Nanobody variants against a formamidopyrimidine-DNA glycosylase N-terminal domain

The target was a gammaproteobacterial member of the formamidopyrimidine-DNA glycosylase N-terminal domain superfamily.

Target sequence: MPELPEVETTRRGVEPHVKDQRVKRLLVREGRLRWPIPPDLPGLLQGQRIERVERRAKYLLFHTAAGALLVHLGMSGSLRLVPPSQQPARHDHFDIELAGGNVLRYNDPRRFGCCLWVAHGESHALLENLGP

Starting nanobody, numbered sequentially along the chain: QVQLQESGGGLVQAGGSLRLSCAASAAISKFYSMGWYRQAPGKERAAAAAADRGGGTRAADSVKGRFTISRDNAKNTVYLQMNSLKPEDTAVYYCAAFEIGPDALYYWGQGTQVTVSS

The two are predicted to dock like this:
Amino acid sequence: MPELPEVETTRRGVEPHVKDQRVKRLLVREGRLRWPIPPDLPGLLQGQRIERVERRAKYLLFHTAAGALLVHLGMSGSLRLVPPSQQPARHDHFDIELAGGNVLRYNDPRRFGCCLWVAHGESHALLENLGP
Amino acid sequence: QVQLQESGGGLVQAGGSLRLSCAASAAISKFYSMGWYRQAPGKERAAAAAADRGGGTRAADSVKGRFTISRDNAKNTVYLQMNSLKPEDTAVYYCAAFEIGPDALYYWGQGTQVTVSS
């Protein structure tokens, strides 16, 4: 189960490979997490430049000028970089395809994580109760 | 602990309408999203409709155009207006809410039965 240290390790491992890259596409293969991935999220994220990756509590925030992609790993989730040629496996719910060629792939057999959009104007109201 | 209480279920003829209500024990403005799931006999629980805090709404393809979700922040209540009901809409309907807290927080009601007779 991902705890704060594992989430921070994920943040540190991912950020150098995504910072300052544009998202080519968010490909959702299975949107049925415990809370469904918003159907409009691929359109909101496409073309956005990831400015930085932040961790707040057990959430990863991929910040862009228009808002942030918010990802929680739940109990069984993982988020890892894969080459674009690597075939998806069972429970590979979504891919963030980066302009640099790498793919950030989310796997969650238990489906307890989340993948959400937080618009720039909503971030204070929605995130104010998160600790460090 | 947030509690969600559904009401408005029952028996209705095909083509009819029902309105479900879900009252929350806390301000619903704190939730990222609220919505309705349903579980038909022998099937997995599936999302039916959801409303985001900012006013966006979503519905499953099987209910688009027939089900409308709305929020009343002053009453801490979310509604599901179900029109043109079909026998396949027969299910237990659960109110659900998602809060961005230190961990992802999911709240569920106990469910209300909707039965659509042909």

All structures and outcomes here were predicted rather than measured, and real binding may differ.

1. The call for F98W with P102Q, both in the binder's CDR3: predicted binding was down. Neither the starting design nor this variant could be placed reliably on the target, so no contacts explained the result. The starting design remained the running best.

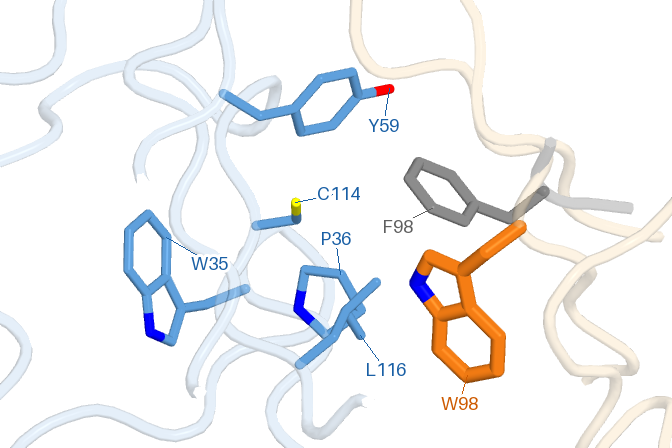
F98W near target W35, P36, Y59, C114 and L116, with the old side chain gray, the new one orange and target residues blue. Each close-up shows one of several predicted models, with close polar atoms joined by dashes; some don't hold up in repeat predictions, and the text doesn't count them.

2. With S33M in CDR1 and F98V in CDR3, modelled affinity for the target decreased. The binding mode was again uncertain, and the effect of the longer side chain at 33 could not be separated from that of the smaller one at 98.

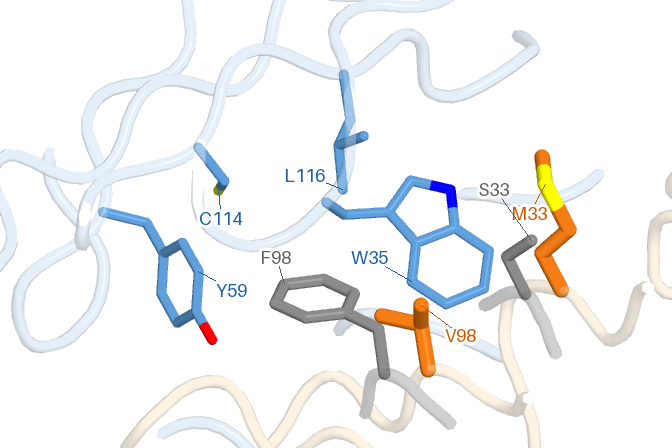
F98V and S33M, shown with target W35, Y59, C114 and L116.

3. The variant with I100T and A104V in CDR3 was dropped, as it was predicted to bind worse. It made one position more polar and the other bulkier, but gave no trustworthy complex from which to read a cause.

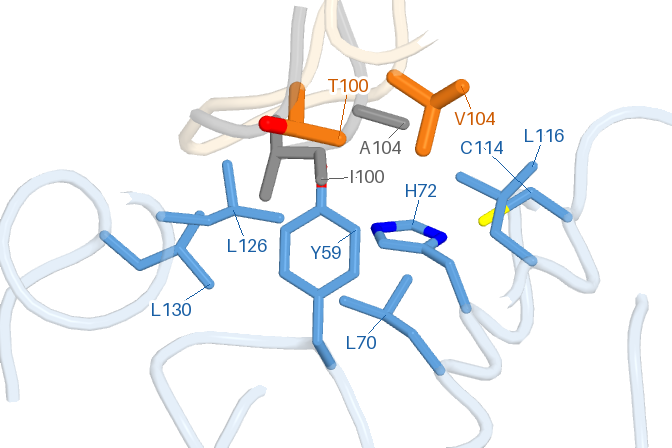
I100T and A104V among target Y59, L70, H72, C114, L116, L126 and L130.

4. Computed affinity after F98I stood above that of the running best. The nanobody now took up a well-defined position, with I98 resting against target W35. Since tryptophan and valine had been tried here only alongside other substitutions, this was the first clean comparison. It suggested that a branched aliphatic side chain fitted beside the target's indole ring better than phenylalanine did. F98I was carried forward.

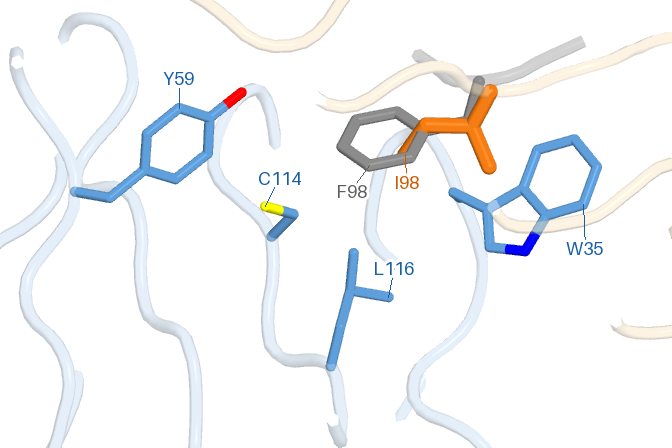
F98I beside target W35, Y59, C114 and L116.

5. The short version for A96Y: likely much worse binding. A96, at the base of CDR3, had only grazed target W35, and with tyrosine there the complex was no longer reliably defined. A space that held a methyl group probably had no room for a phenol ring.

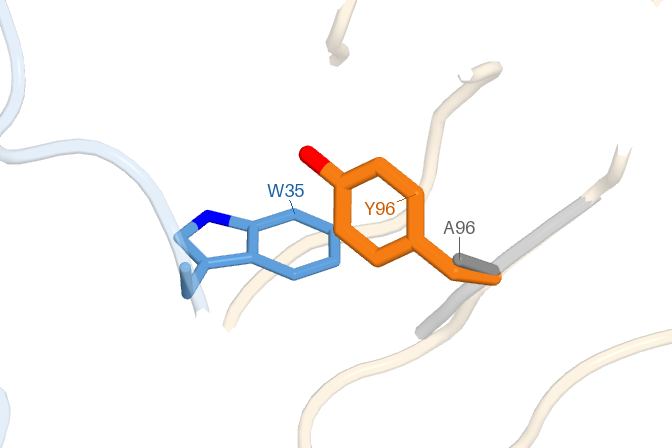
A96Y and target W35, with the variant laid onto the earlier design's pose.

6. For G35N in CDR1 with P102K in CDR3, the call was that predicted binding went down. N35 sat more fully against target W35 than glycine had, while K102, like the proline before it, only brushed the target around K58, Y59 and L130. Binder D103 gained a salt bridge to target K58, binder E44 met target R32, and binder I100 traded target L70 for L126. However, binder S33 lost its packing against target W35, as did binder R58 against target P39. These losses may have outweighed the gains, though neither substitution could be blamed alone.

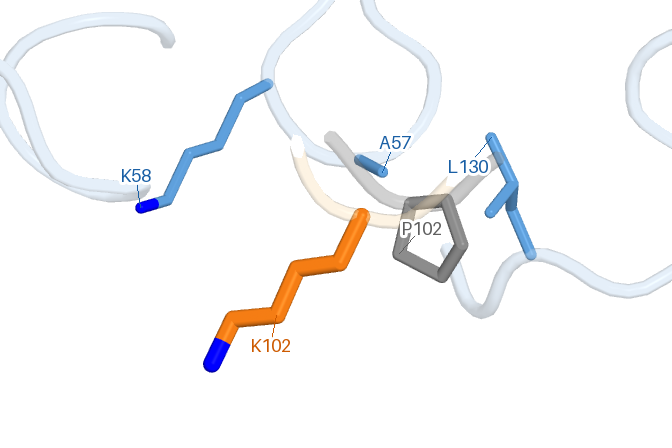
P102K with target A57, K58 and L130.

7. The Y106P variant's expected affinity for the target decreased sharply. Y106 in CDR3 had lain against target R34 and W35, and the variant had no dependable binding mode. Proline both removed that broad contact surface and restricted the backbone, and either could have unsettled the loop.

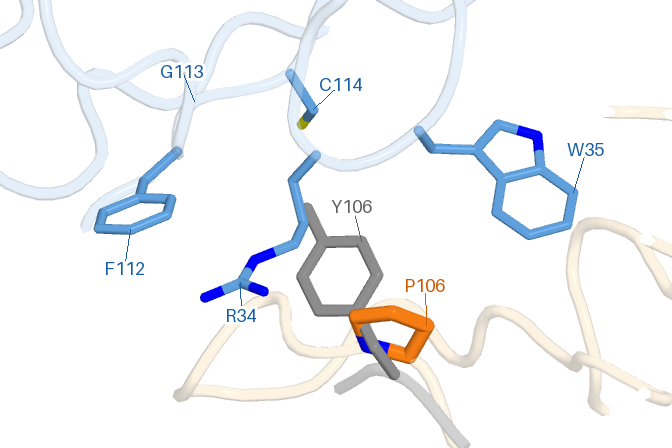
Y106P with target R34, W35, F112, G113 and C114.

8. The Y32L variant was discarded, with far weaker predicted binding. Y32 in CDR1 had packed against target L116, W117 and L126 and made a hydrogen bond to the W117 backbone. With leucine, the nanobody's placement became uncertain. Leucine is hydrophobic but has neither a ring nor a hydroxyl, so hydrophobicity alone appeared insufficient for this patch.

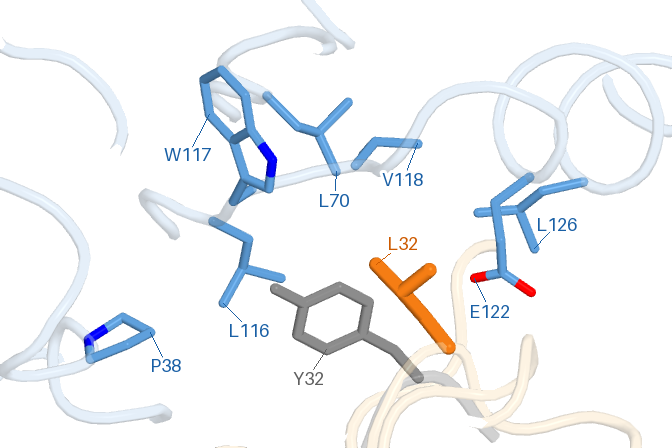
Y32L near target L116, W117, V118, E122 and L126.

9. Modelled affinity after I98F with P102D stood below that of the running best. The restored phenylalanine reached target C114 and L116 as well as W35. D102 replaced proline's glancing contacts with packing against target A57 and a hydrogen bond to the backbone of target G131. Binder D103 also formed a salt bridge with target K58, while binder I100 lost its packing against target L116. The contacts, mostly gains, did not explain the decline, although it agreed with the earlier preference for isoleucine at 98.

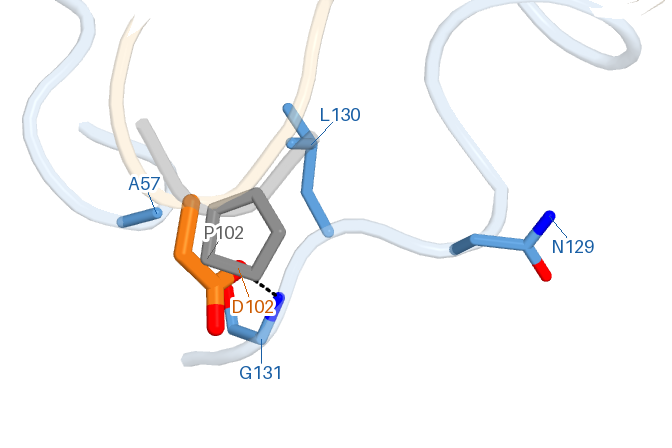
P102D with target A57, N129, L130 and G131.

10. The short version for G54Q in CDR2 with D103T in CDR3: likely worse binding. G54 had made only slight contact with target E122, whereas D103 had hydrogen-bonded to target H72 and, through its backbone, to target Y59. The variant could not be positioned with confidence. Losing the carboxylate beside the histidine was a plausible cause, but so was replacing a flexible glycine.

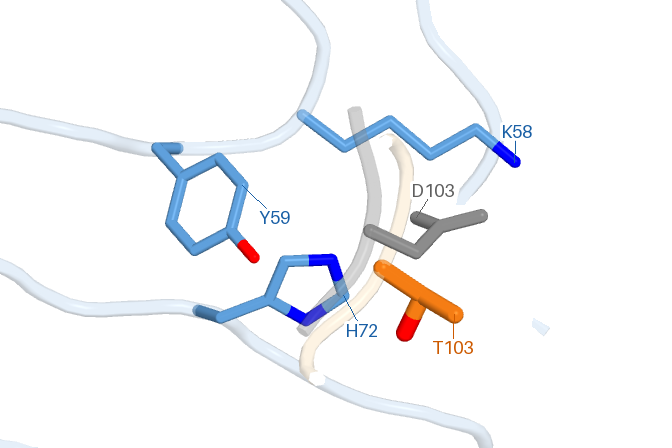
D103T beside target K58, Y59 and H72.

11. The call for S33I with A96N: computed binding was far down. Both binder positions bordered target W35, S33 closely and A96 lightly, and no reliable complex remained once they were enlarged. As with A96Y, crowding around the tryptophan seemed likely, although the two substitutions were not tested separately.

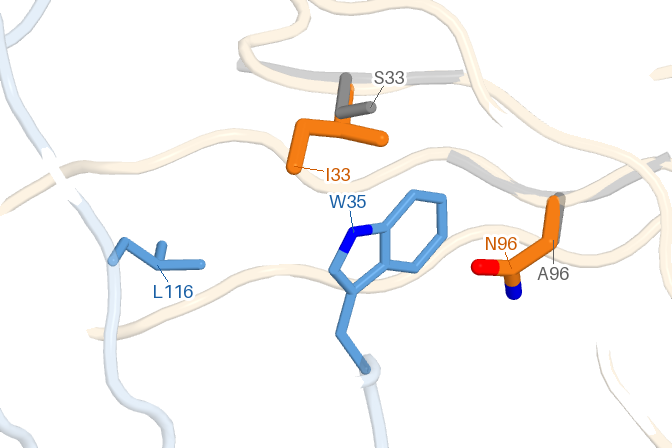
A96N and S33I with target W35 and L116, the variant laid onto the earlier design's pose.

12. With K30R in CDR1 and A104P in CDR3, predicted affinity for the target increased greatly. Neither lysine nor arginine at 30 kept a consistent contact with the target. A104 had made a backbone hydrogen bond to target Y59, whereas P104 nestled against target Y59, H72 and C114. Binder D103 gained the salt bridge to target K58, and binder I100 gave up packing against target L116. The proline ring may have filled this site and stiffened the loop, but a contribution from K30R could not be excluded. Both substitutions were carried forward.

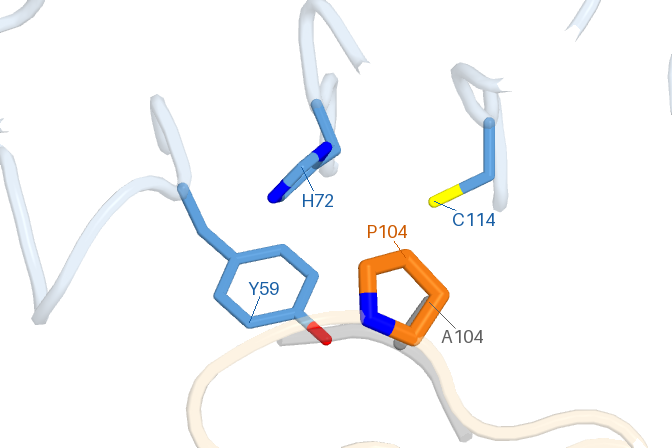
A104P with target Y59, H72 and C114.

13. The variant with I100L and Y106I in CDR3 was a keeper, expected to bind the target better. I100 had packed against target Y59, L127 and L130, while L100 spread lighter contacts over target Y59, L70, L116, L126, N129 and L130. I106 retained tyrosine's packing against target R34 but not W35. Binder P104 gained packing and a backbone hydrogen bond with target R34, and binder D103 lost its salt bridge to target K58 and its backbone hydrogen bond to target Y59. The loop may have settled more favorably toward target R34, though which substitution drove this was unresolved.

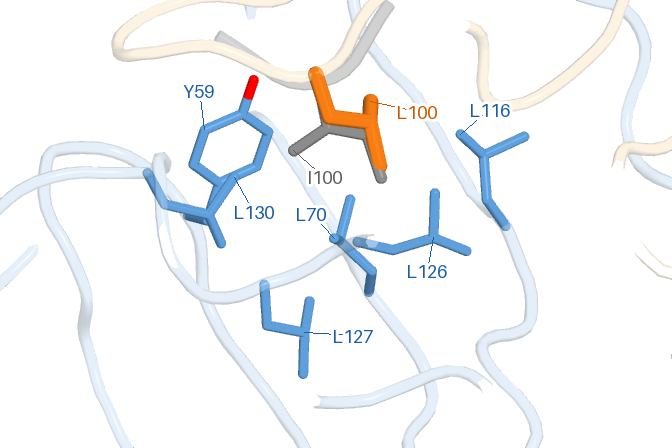
I100L among target Y59, L70, L116, L126, L127 and L130.

14. Predicted affinity after A97W stood below that of the running best. Despite its size, tryptophan at this CDR3 position only skimmed target W35, as alanine had. Binder L100 gained packing against target L116, but binder R53 lost its salt bridge with target E122. The added bulk may have shifted the loops without contributing useful contact of its own.

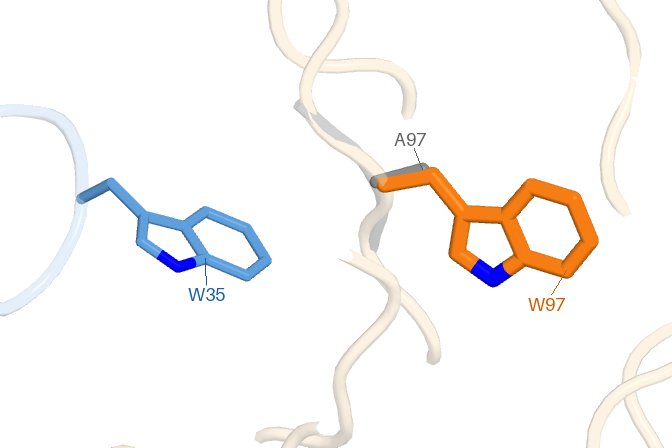
A97W with target W35.

15. The short version for R58Y: likely better binding. R58 in CDR2 had lain against target P38 and P39, and Y58 instead covered target P36 and P39. Binder A47 also gained packing against target P36, and binder A50 against target W35. Aromatic rings stack well on prolines, which may have drawn this side of the nanobody closer to the target's proline-rich loop. The substitution was kept.

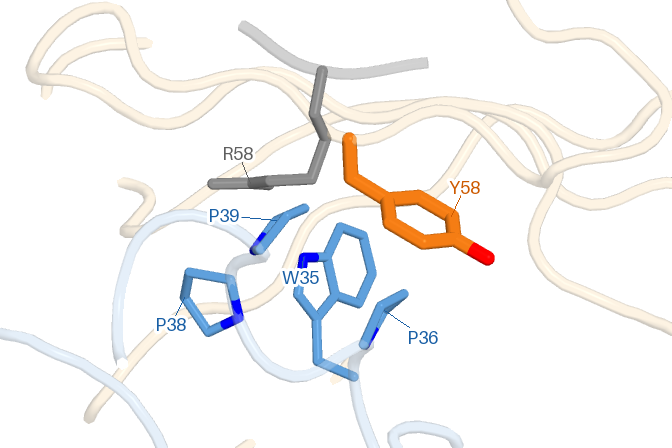
R58Y beside target W35, P36, P38 and P39.

The best design overall was variant 15, which carried K30R, R58Y, F98I, I100L, A104P and Y106I. It had a confidently modelled interface and was predicted to bind far better than the starting design.

Final sequence: QVQLQESGGGLVQAGGSLRLSCAASAAISRFYSMGWYRQAPGKERAAAAAADRGGGTYAADSVKGRFTISRDNAKNTVYLQMNSLKPEDTAVYYCAAIELGPDPLIYWGQGTQVTVSS

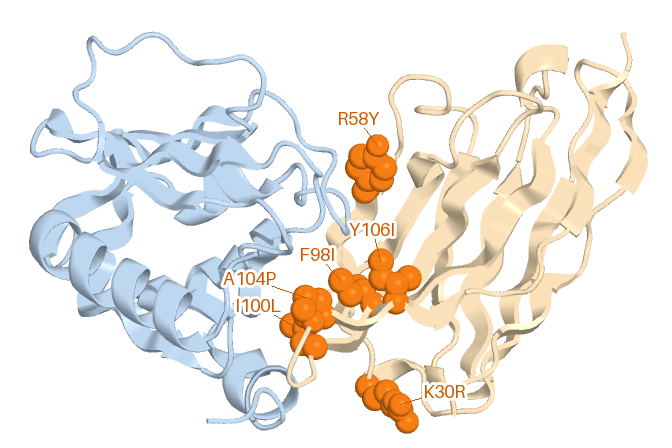
The whole final complex, with the target pale blue, the binder pale orange and the side chains that differ from the start as orange spheres.

The predictions favored a binder that enclosed target W35 without crowding it. In the final design, that tryptophan was surrounded by the binder's small S33, A50 and A96, its aliphatic I98 and I106, and framework Y37, which also hydrogen-bonded to the backbone of target R34. Tyrosine suited binder position 58, against the target's prolines, and binder position 32, where it combined hydrophobic packing with a hydrogen bond to the target's W117 backbone. Proline at binder 104, although only tested in a pair, fitted among target R34, Y59, H72 and C114.

Polar contacts completed the modelled interface. Binder E44 and R53 formed salt bridges with target R32 and E122, respectively, binder D103 hydrogen-bonded to target H72, and the backbone of binder G101 bonded to target Y59. The salt bridge to target K58 was a poor guide, since it appeared in both better and worse variants and was absent at the end.

The predictions argued against larger side chains at binder 96 and 97, and more tentatively at 33, as well as against phenylalanine at 98, leucine at 32 and proline at 106. They favored a close fit around target W35 over simply adding contacts.